Q: What chemical problem does this site on Si:dkeyp-77c8.3, a protein from Percomorphaceae, pose for a nanobody?

A: The surface is helical and mixes leucines, a valine and a tryptophan with charged arginine, lysine and glutamate side chains. A binder has to cover the greasy parts while leaving the charges with water or a suitable partner. All structures and outcomes here are computed, not measured, with changes in binding reflecting how a structure prediction model rates each variant's interface.

Q: The target sequence, possibly a single domain of the protein, is: LSLTAMAQQVEEAQQWSTAVKDAAAVIQSKEAQLQLVTDYCRHTQRAKTTMERQTAQLDAVKCPDQSSSKEAEQLSSLQRSMEESRTVLGELLVTYTKLCPHLSQSERATAQNKQRNLQEKWRGLERAVERTLHHT

The starting nanobody is: EVQLVESGGGLVQPGGSLRLSCTTSTSLSNLEIVGWYRQAPGKQRELVASISRAGSTNYADSMKGRFTISRDNARNTVFLEMNNLTTEDTAVYYCNAKLITRSKRVYEYWGQGTQVTVSS

Modelled complex:
């Protein structure tokens, strides 16, 4: 090998090594982003499930055949569940804050609309629980 | 109303360091997230770093390894330590906080901003 040929081989090896390091960094970044999406989706589903359970609990309290003591127990349980909803919303907000820099403007708008809808539904449920407490 | 007061901005040479402070008018335990955002002239405001009530930290990709967010709950203060600064870090830096009420309403608060200028 001539000195010129050896210098070219070293340069090509260095370029290849840089490309491999760059690719590994991209893979690591994509894995982290996937984890962020996964966490956000999990918390979104948890929020949906929590709201569905709370709605069912409220419906059960409104059953006209229940005793006063059982109704009071169910209302207390529902109030405790409503406190847990703040934690669920907080975790969703934290996961969104981590995910947001990786989203397009369109994806951010969609996610923000979904978050507003969730907040509005929970506020409506809070009001319904308060109304039920005032009628008993 | 939560008030946020930033300090620690200023002029620094490339490669230099600055530490920003954000003091909150309420206990940090009441704030779900506290974060630093920045806005350079002609650009949109972007997240730099955030710390949750539980202590979970998050960093924008371009700041990873150079910036550190931390807090002092006793002083109701959140810090941003910025190292190895470049001219691209020149911006107004804003503190942001989010609070969730018992009624599940999210409130967002901004500070007035502090200027960071990195010039050679």
């Amino acid at each position: 090998l001539s000195l010129t040929a050896m210098a070219q081989q070293v340069e090509e090896a260095q370029q290849w090594s840089t490309a491999v390091k760059d690719a590994a960094a991209v893979i690591q970044s994509k894995e982290a982003q996937l984890q962020l999406v996964t966490d956000y989706c999990r918390h979104t589903q948890r929020a949906k499930t929590t709201m569905e359970r709370q709605t069912a609990q409220l419906d059960a309290v409104k059953c006209p055949d229940q005793s006063s003591s059982k109704e009071a127990e169910q209302l207390s349980s529902l109030q405790r569940s409503m406190e847990e909803s703040r934690t669920v919303l907080g975790e969703l907000l934290v996961t969104y804050t981590k995910l947001c820099p990786h989203l397009s403007q369109s994806e951010r708008a969609t996610a923000q609309n979904k978050q507003r809808n969730l907040q509005e539904k929970w506020r409506g449920l809070e009001r319904a629980v308060e109304r039920t407490l005032h009628h008993t | 109303e939560v008030q946020l007061v930033e300090s620690g901005g200023g002029l620094v040479q490339p490669g230099g360091s600055l530490r920003l402070s954000c003091t909150t008018s309420t206990s940090l335990s009441n704030l779900e997230i506290v974060g630093w955002y920045r806005q350079a002239p002609g650009k949109q405001r972007e997240l730099v770093a955030s710390i949750s009530r539980a202590g979970s930290t998050n960093y924008a990709d371009s700041m990873k390894g150079r910036f550190t967010i931390s807090r002092d709950n006793a002083r109701n203060t959140v810090f941003l330590e910025m190292n190895n600064l470049t001219t691209e870090d020149t911006a107004v830096y804003y503190c942001n906080a989010k609070l969730i009420t018992r009624s599940k309403r999210v409130y967002e608060y901004w500070g007035q901003g502090t200027q960071v200028t990195v010039s050679s």

How do they meet?

A: Numbering runs sequentially along each chain, without an antibody scheme. In the model, CDR1 lies against target Gly90, Leu93, Val94 and Thr97, and CDR2 against Val94 and Lys98. CDR3 reaches from target Met82 and Arg86 across to Trp122 and Glu126. Every mutation is in the binder, and each design is compared with the parent sequence, meaning the best so far.

Q: Glu32 in CDR1 rests on target Gly90, while Ser56 and Asn58 in CDR2 respectively hydrogen-bond to and lie against target Lys98. Do Glu32→Asp, Ser56→Asp and Asn58→Leu push predicted affinity up or down?

A: Far down. The model finds no reliable binding pose, so there are no new contacts to inspect, and the blame cannot be assigned among the mutations.

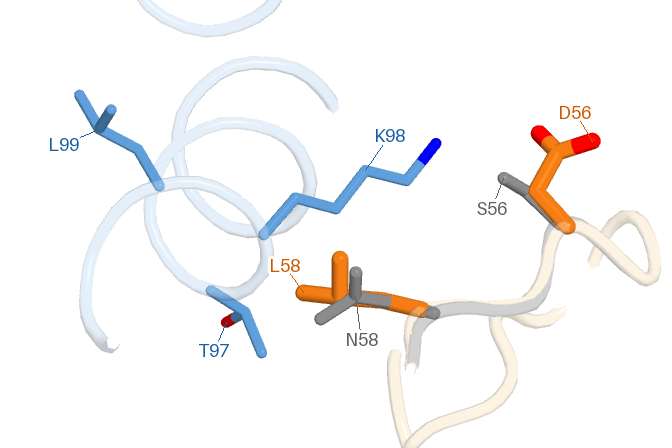
Asn58→Leu and Ser56→Asp are laid onto the parent's pose near target Thr97, Lys98 and Leu99, with old side chains gray, new ones orange and target residues blue. Here and below, any dashes link polar atoms that lie close in one sampled model; the text counts only contacts that most of the models share.

Q: Ile33 in CDR1 touches target Leu93, Val94 and Thr97. Following Ile33→Leu, how does the binder compare with the parent sequence?

A: It is predicted to bind comparably, and the parent stays. Leucine keeps only Thr97, while binder Ser52 leaves target Val94 and binder Ser56 loses its hydrogen bond. The contacts do not explain why these losses cost so little.

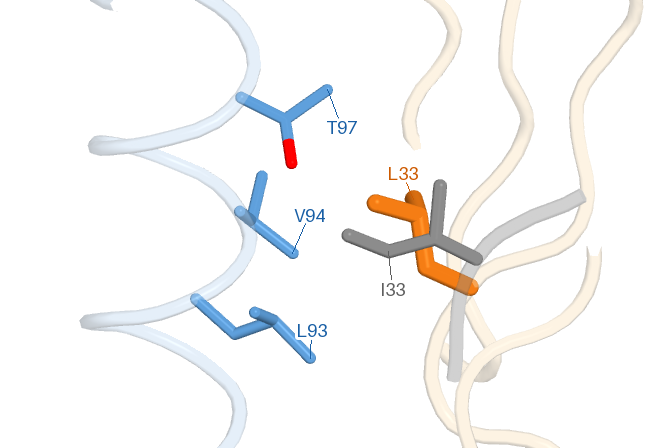
Ile33→Leu is shown with target Leu93, Val94 and Thr97.

Q: Ser52 in CDR2 sits against target Val94. If we swap in Ser52→Ala, does the binder hold on any differently?

A: Not really, by the prediction, so serine stays. Alanine only grazes Val94, and the bond from binder Ser56 to target Lys98 disappears again. Neither that bond nor the Ser52 hydroxyl seems essential.

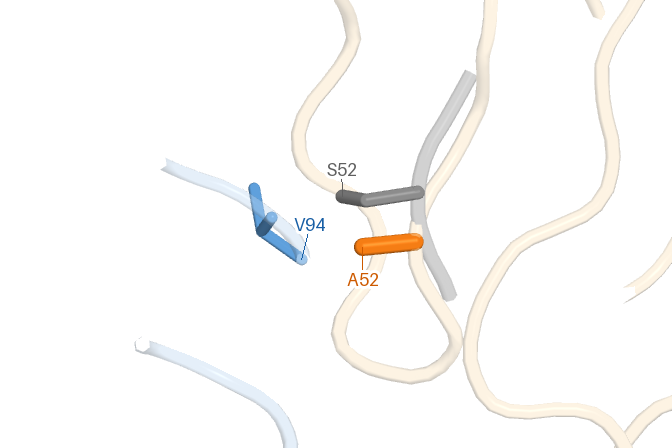
Ser52→Ala is shown with target Val94.

Q: Ser50 in CDR2 brushes target Thr97, Ser56 bonds to target Lys98, and Arg102 in CDR3 just reaches target Arg86 and Glu126. Do Ser50→Asn, Ser56→Asp and Arg102→Trp favour binding or disfavour it?

A: They strongly disfavour it in the model, which cannot place the binder with confidence. Both designs containing Asp56 fare badly, despite the positive lysine nearby, but neither tests it alone.

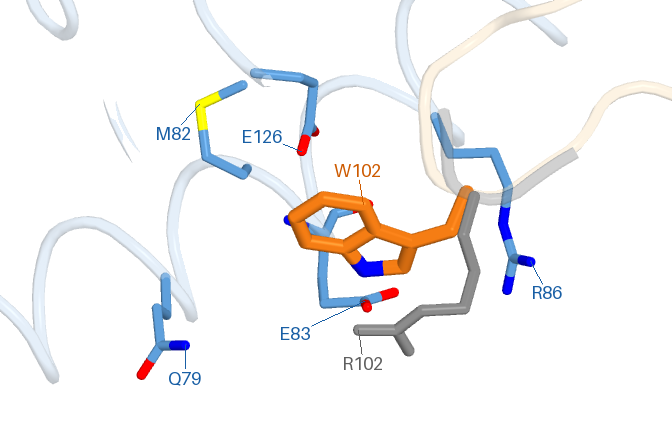
Arg102→Trp is laid onto the parent's pose near target Met82, Glu83, Arg86 and Glu126.

Q: What is your view of Asn58→Ser alone, where asparagine lies against target Lys98? Does affinity go up or down?

A: Predicted affinity falls sharply, and no dependable pose emerges. The shorter serine may lose the fit against the lysine, or asparagine may help shape CDR2. This mutation stands alone, so position 58 itself appears sensitive.

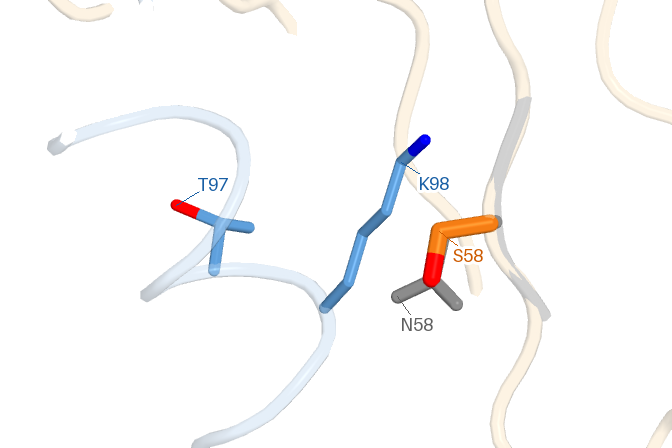
Asn58→Ser is overlaid on the parent's pose beside target Thr97 and Lys98.

Q: In CDR3, Ile100 contacts target Arg86, Leu89 and Leu93, and Arg105 sits near the like charge of target Arg123. With Ile100→Trp and Arg105→Ser, plus Asn58→Thr beside target Lys98, how does the binder compare?

A: It is expected to bind far worse, with no trustworthy pose. Any relief of charge repulsion is hidden. Tryptophan may be too bulky, but replacing Asn58 could account for the result by itself.

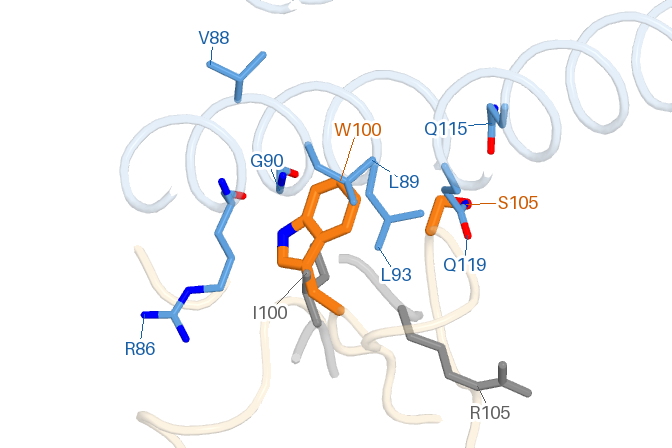
Ile100→Trp and Arg105→Ser are laid onto the parent's pose near target Arg86, Leu89, Leu93 and Gln119.

Q: The binder has its own Lys98, in CDR3, with no steady target contact. Suppose Lys98→Tyr joins Ser56→Ala, removing the hydroxyl that bonds to target Lys98, and Ile100→Ala, at the contact with target Arg86, Leu89 and Leu93. Does the hold change?

A: Yes, the modelled hold is much weaker, and the pose is uncertain. Alanine at 100 could leave the target's leucines uncovered, though the other mutations may contribute. The starting sequence remains the parent.

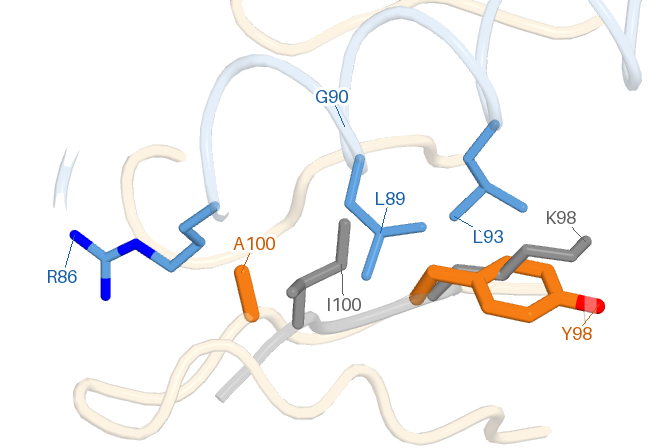
Ile100→Ala and Lys98→Tyr are overlaid on the parent's pose near target Arg86, Leu89, Gly90 and Leu93.

Q: Ser103 in CDR3 only skims target Arg123. Does Ser103→Gln favour binding or disfavour it?

A: Neither, the prediction suggests, and it is not kept. Glutamine also just skims Arg123, so its extra length apparently finds no firm partner.

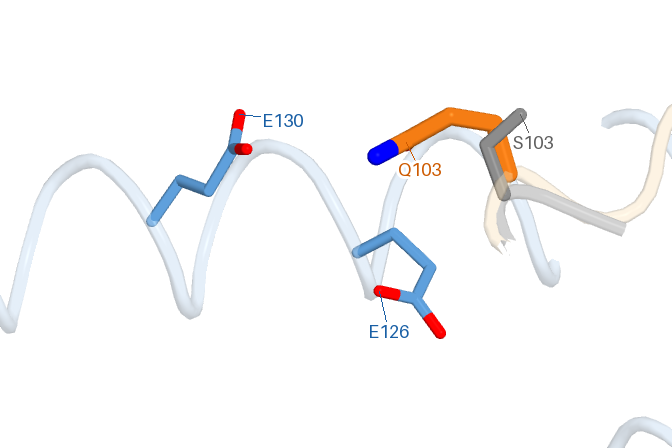
Ser103→Gln is shown with target Glu126 and Glu130.

Q: Glu32 rests on target Gly90, Ser52 on Val94, and Ile100 on Arg86, Leu89 and Leu93. Do Glu32→Leu, Ser52→Asp and Ile100→Leu move affinity up or down?

A: Predicted affinity goes far up, and this design becomes the parent sequence. Leu32 covers target Gly90, Leu93 and Val94. Asp52 keeps Val94 and forms a salt bridge with target Lys98. Leu100 lies against target Arg86 and Leu89, with a backbone hydrogen bond to Arg86, though it and binder Ile33 both give up Leu93. Elsewhere, binder Asp61 gains a hydrogen bond to target Ser29, and binder Ser103 bonds to target Arg123.

Glycine leaves an open patch on a helix, which plausibly suits leucine better than a charged glutamate, and aspartate complements the lysine. Still, no mutation can be credited individually.

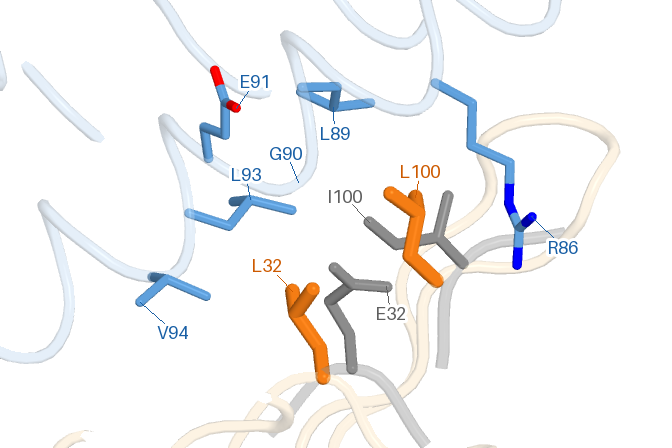
Ile100→Leu and Glu32→Leu are shown with target Arg86, Leu89, Gly90, Leu93 and Val94.

Q: Ile33 now touches target Val94 and Thr97. Following Ile33→Phe, how does the binder compare with this parent?

A: Its computed binding is far worse, without a convincing pose. Since leucine is tolerated here in the earlier parent, the likely problem is a rigid ring too large for the space against the helix.

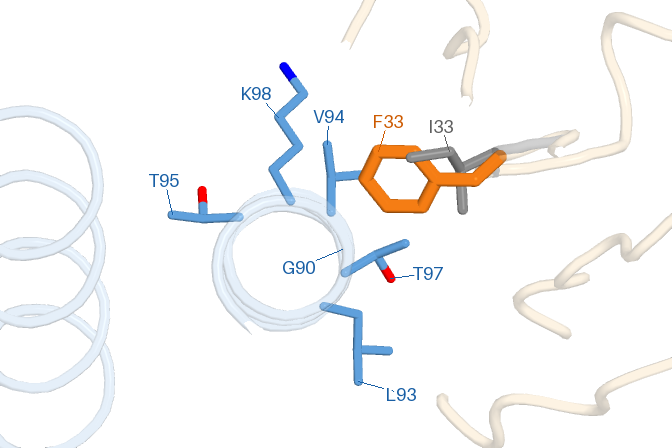
Ile33→Phe is laid onto the parent's pose near target Leu93, Val94, Thr97 and Lys98.

Q: Ser50 now makes glancing contact with target Lys98. With Ser50→Lys, does the binder hold on any differently?

A: Yes, it is predicted to lose much of its hold, and no reliable pose remains. A long positive side chain may crowd the interface and repel target Lys98. Crowding would also fit the earlier design containing Asn50, though that has other mutations.

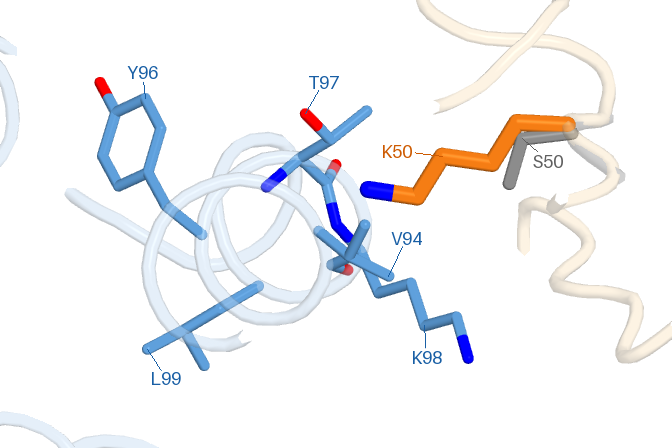
Ser50→Lys is overlaid on the parent's pose near target Val94, Thr97 and Lys98.

Q: Lys104 in CDR3 forms a salt bridge with target Glu126, hydrogen-bonds to the Met82 backbone, and touches Ser85, Arg86, Leu89 and Trp122. Does Lys104→Phe favour binding or disfavour it?

A: It favours binding in the model, giving a new parent sequence. The ring nestles among target Met82, Ser85, Arg86, Trp122, Arg123 and Glu126, and the residue's backbone bonds to target Gln119. Binder Arg102 also settles against target Arg86 and gains a backbone hydrogen bond there. A broad ring against tryptophan, methionine and the carbon stretches of charged side chains seems to outweigh the lost salt bridge.

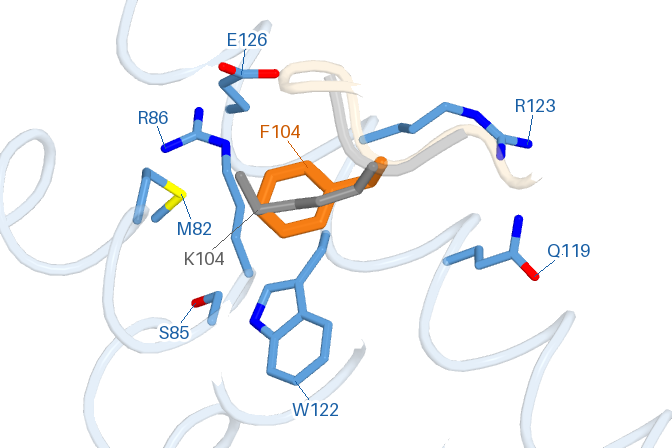
Lys104→Phe is shown with target Met82, Ser85, Arg86, Gln119, Trp122, Arg123 and Glu126.

Q: With Phe104 in that pocket around target Trp122, would Phe104→Ile push affinity up or down?

A: Down, as predicted. Isoleucine retains only Trp122. Binder Val106 gains a backbone bond to target Gln119, but binder Arg102 no longer rests on target Arg86, and binder Asp61 loses the bond it makes to target Gln33 in the parent. Being hydrophobic is apparently not enough without the ring's reach.

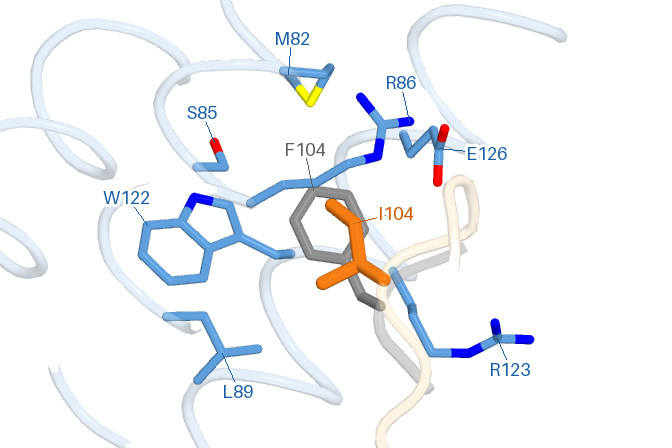
Phe104→Ile is shown with target Met82, Arg86, Trp122, Arg123 and Glu126.

Q: Ser103 now lightly touches target Arg123 and Glu126. After Ser103→Gly, how does binding compare?

A: It is predicted to be comparable, so the parent stands. Glycine grazes the same residues, and the bond from binder Asp61 to target Gln33 goes without evident cost. As with glutamine, the side chain at 103 seems to matter little.

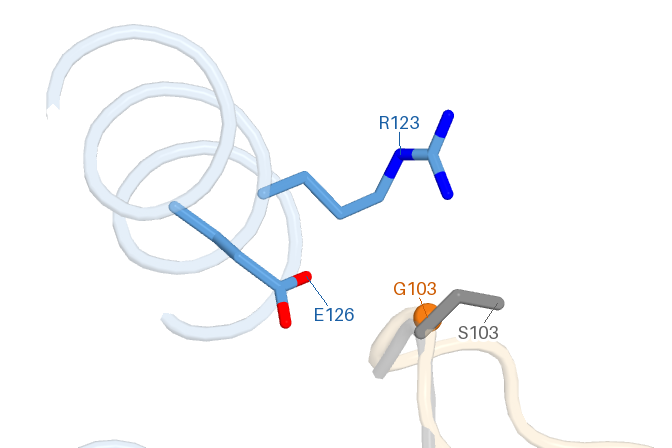
Ser103→Gly is shown with target Arg123 and Glu126.

Q: Ser56 bonds to target Lys98, binder Lys98 now bonds to target Thr97, and Phe104 fills its pocket. With Ser56→Thr, Lys98→Arg and Phe104→Tyr, does the hold differ?

A: Yes, the computed hold weakens. Thr56 and Arg98 lose those hydrogen bonds and hardly touch their partners, and binder Asp61 lets go of target Gln33. Tyr104 keeps the ring's contacts and adds a bond to the target Met82 backbone. The cost may therefore lie outside the pocket, but tyrosine is not tested separately.

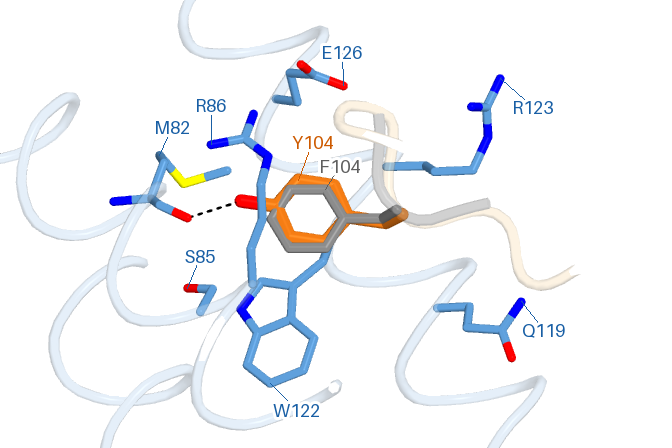
Phe104→Tyr is shown with target Met82, Ser85, Arg86, Trp122, Arg123 and Glu126.

Q: Leu100 lies against target Arg86 and Leu89. Arg102 contacts target Arg86, despite their like charges, and forms a salt bridge with Glu83. Do Leu100→Ile and Arg102→Ser, with Phe104→Gly in the pocket, favour binding or disfavour it?

A: They heavily disfavour it in the prediction. Ile100 keeps both neighbours, but Ser102 loses the salt bridge and only brushes target Arg86, while Gly104 scarcely reaches Trp122. Binder Asp52 and Asp61 also lose target Val94 and Gln33, respectively. CDR3 probably gives up too much of its grip at once.

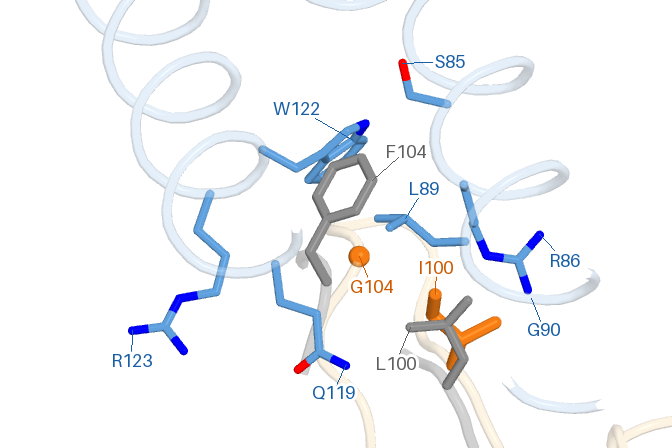
Phe104→Gly and Leu100→Ile are shown with target Arg86, Leu89, Trp122 and Arg123.

Q: Does Phe104→Gly alone, taking the ring away from target Trp122 and its neighbours, send affinity up or down?

A: Down in the model, though less steeply than the combination, suggesting that Ile100, Ser102 or both add a cost there. Glycine only skims target Arg86, Trp122 and Arg123. Binder Lys98 gains contact with target Leu93, and binder Thr101 a backbone bond to target Arg86, but binder Arg102 loses its grip on Arg86, and Asp61 its bond to target Gln33. The ring likely both fills the pocket and steadies the loop.

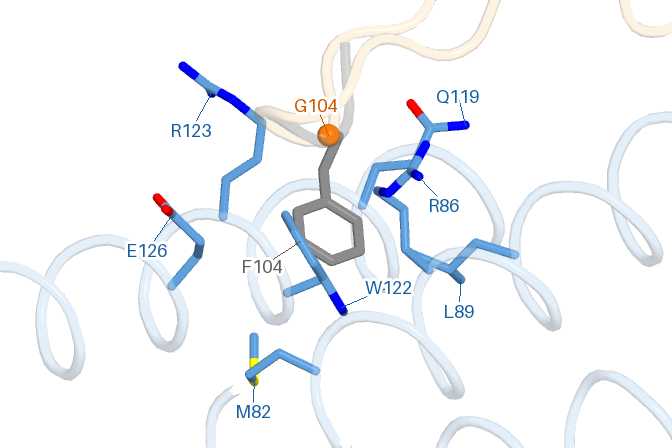
Phe104→Gly is shown with target Met82, Arg86, Trp122, Arg123 and Glu126.

Q: Which design is best overall?

A: The one carrying Glu32→Leu, Ser52→Asp, Ile100→Leu and Lys104→Phe. It has a confidently modelled interface and is predicted to bind far better than the start.

Its sequence is: EVQLVESGGGLVQPGGSLRLSCTTSTSLSNLLIVGWYRQAPGKQRELVASIDRAGSTNYADSMKGRFTISRDNARNTVFLEMNNLTTEDTAVYYCNAKLLTRSFRVYEYWGQGTQVTVSS

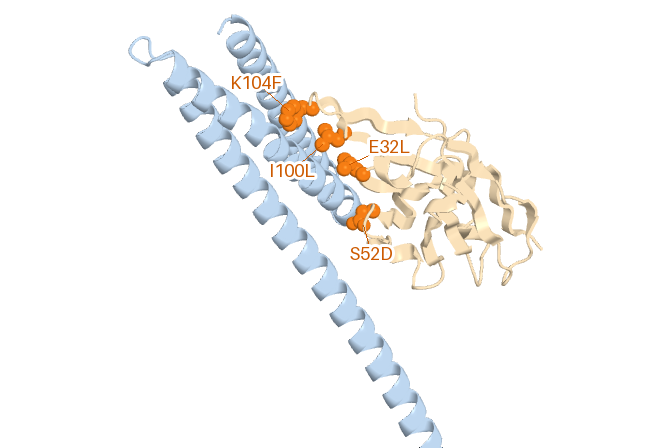
The final complex shows the target in pale blue, the binder in pale orange, and side chains that differ from the start as orange spheres.

Q: What does this target want from a binder?

A: The predictions favour phenylalanine at binder position 104, filling the pocket by target Met82, Arg86 and Trp122. As a set, they favour Leu32 over target Gly90, Leu93 and Val94, Leu100 against Arg86 and Leu89, and a negative Asp52 paired with Lys98. They support keeping a medium aliphatic side chain at 33, a small serine at 50, asparagine at 58 and, less certainly, Arg102 beside target Glu83. Position 103 is forgiving. They argue against a bulky ring at 33, lysine at 50, replacing Asn58, and shrinking 104 to isoleucine or glycine.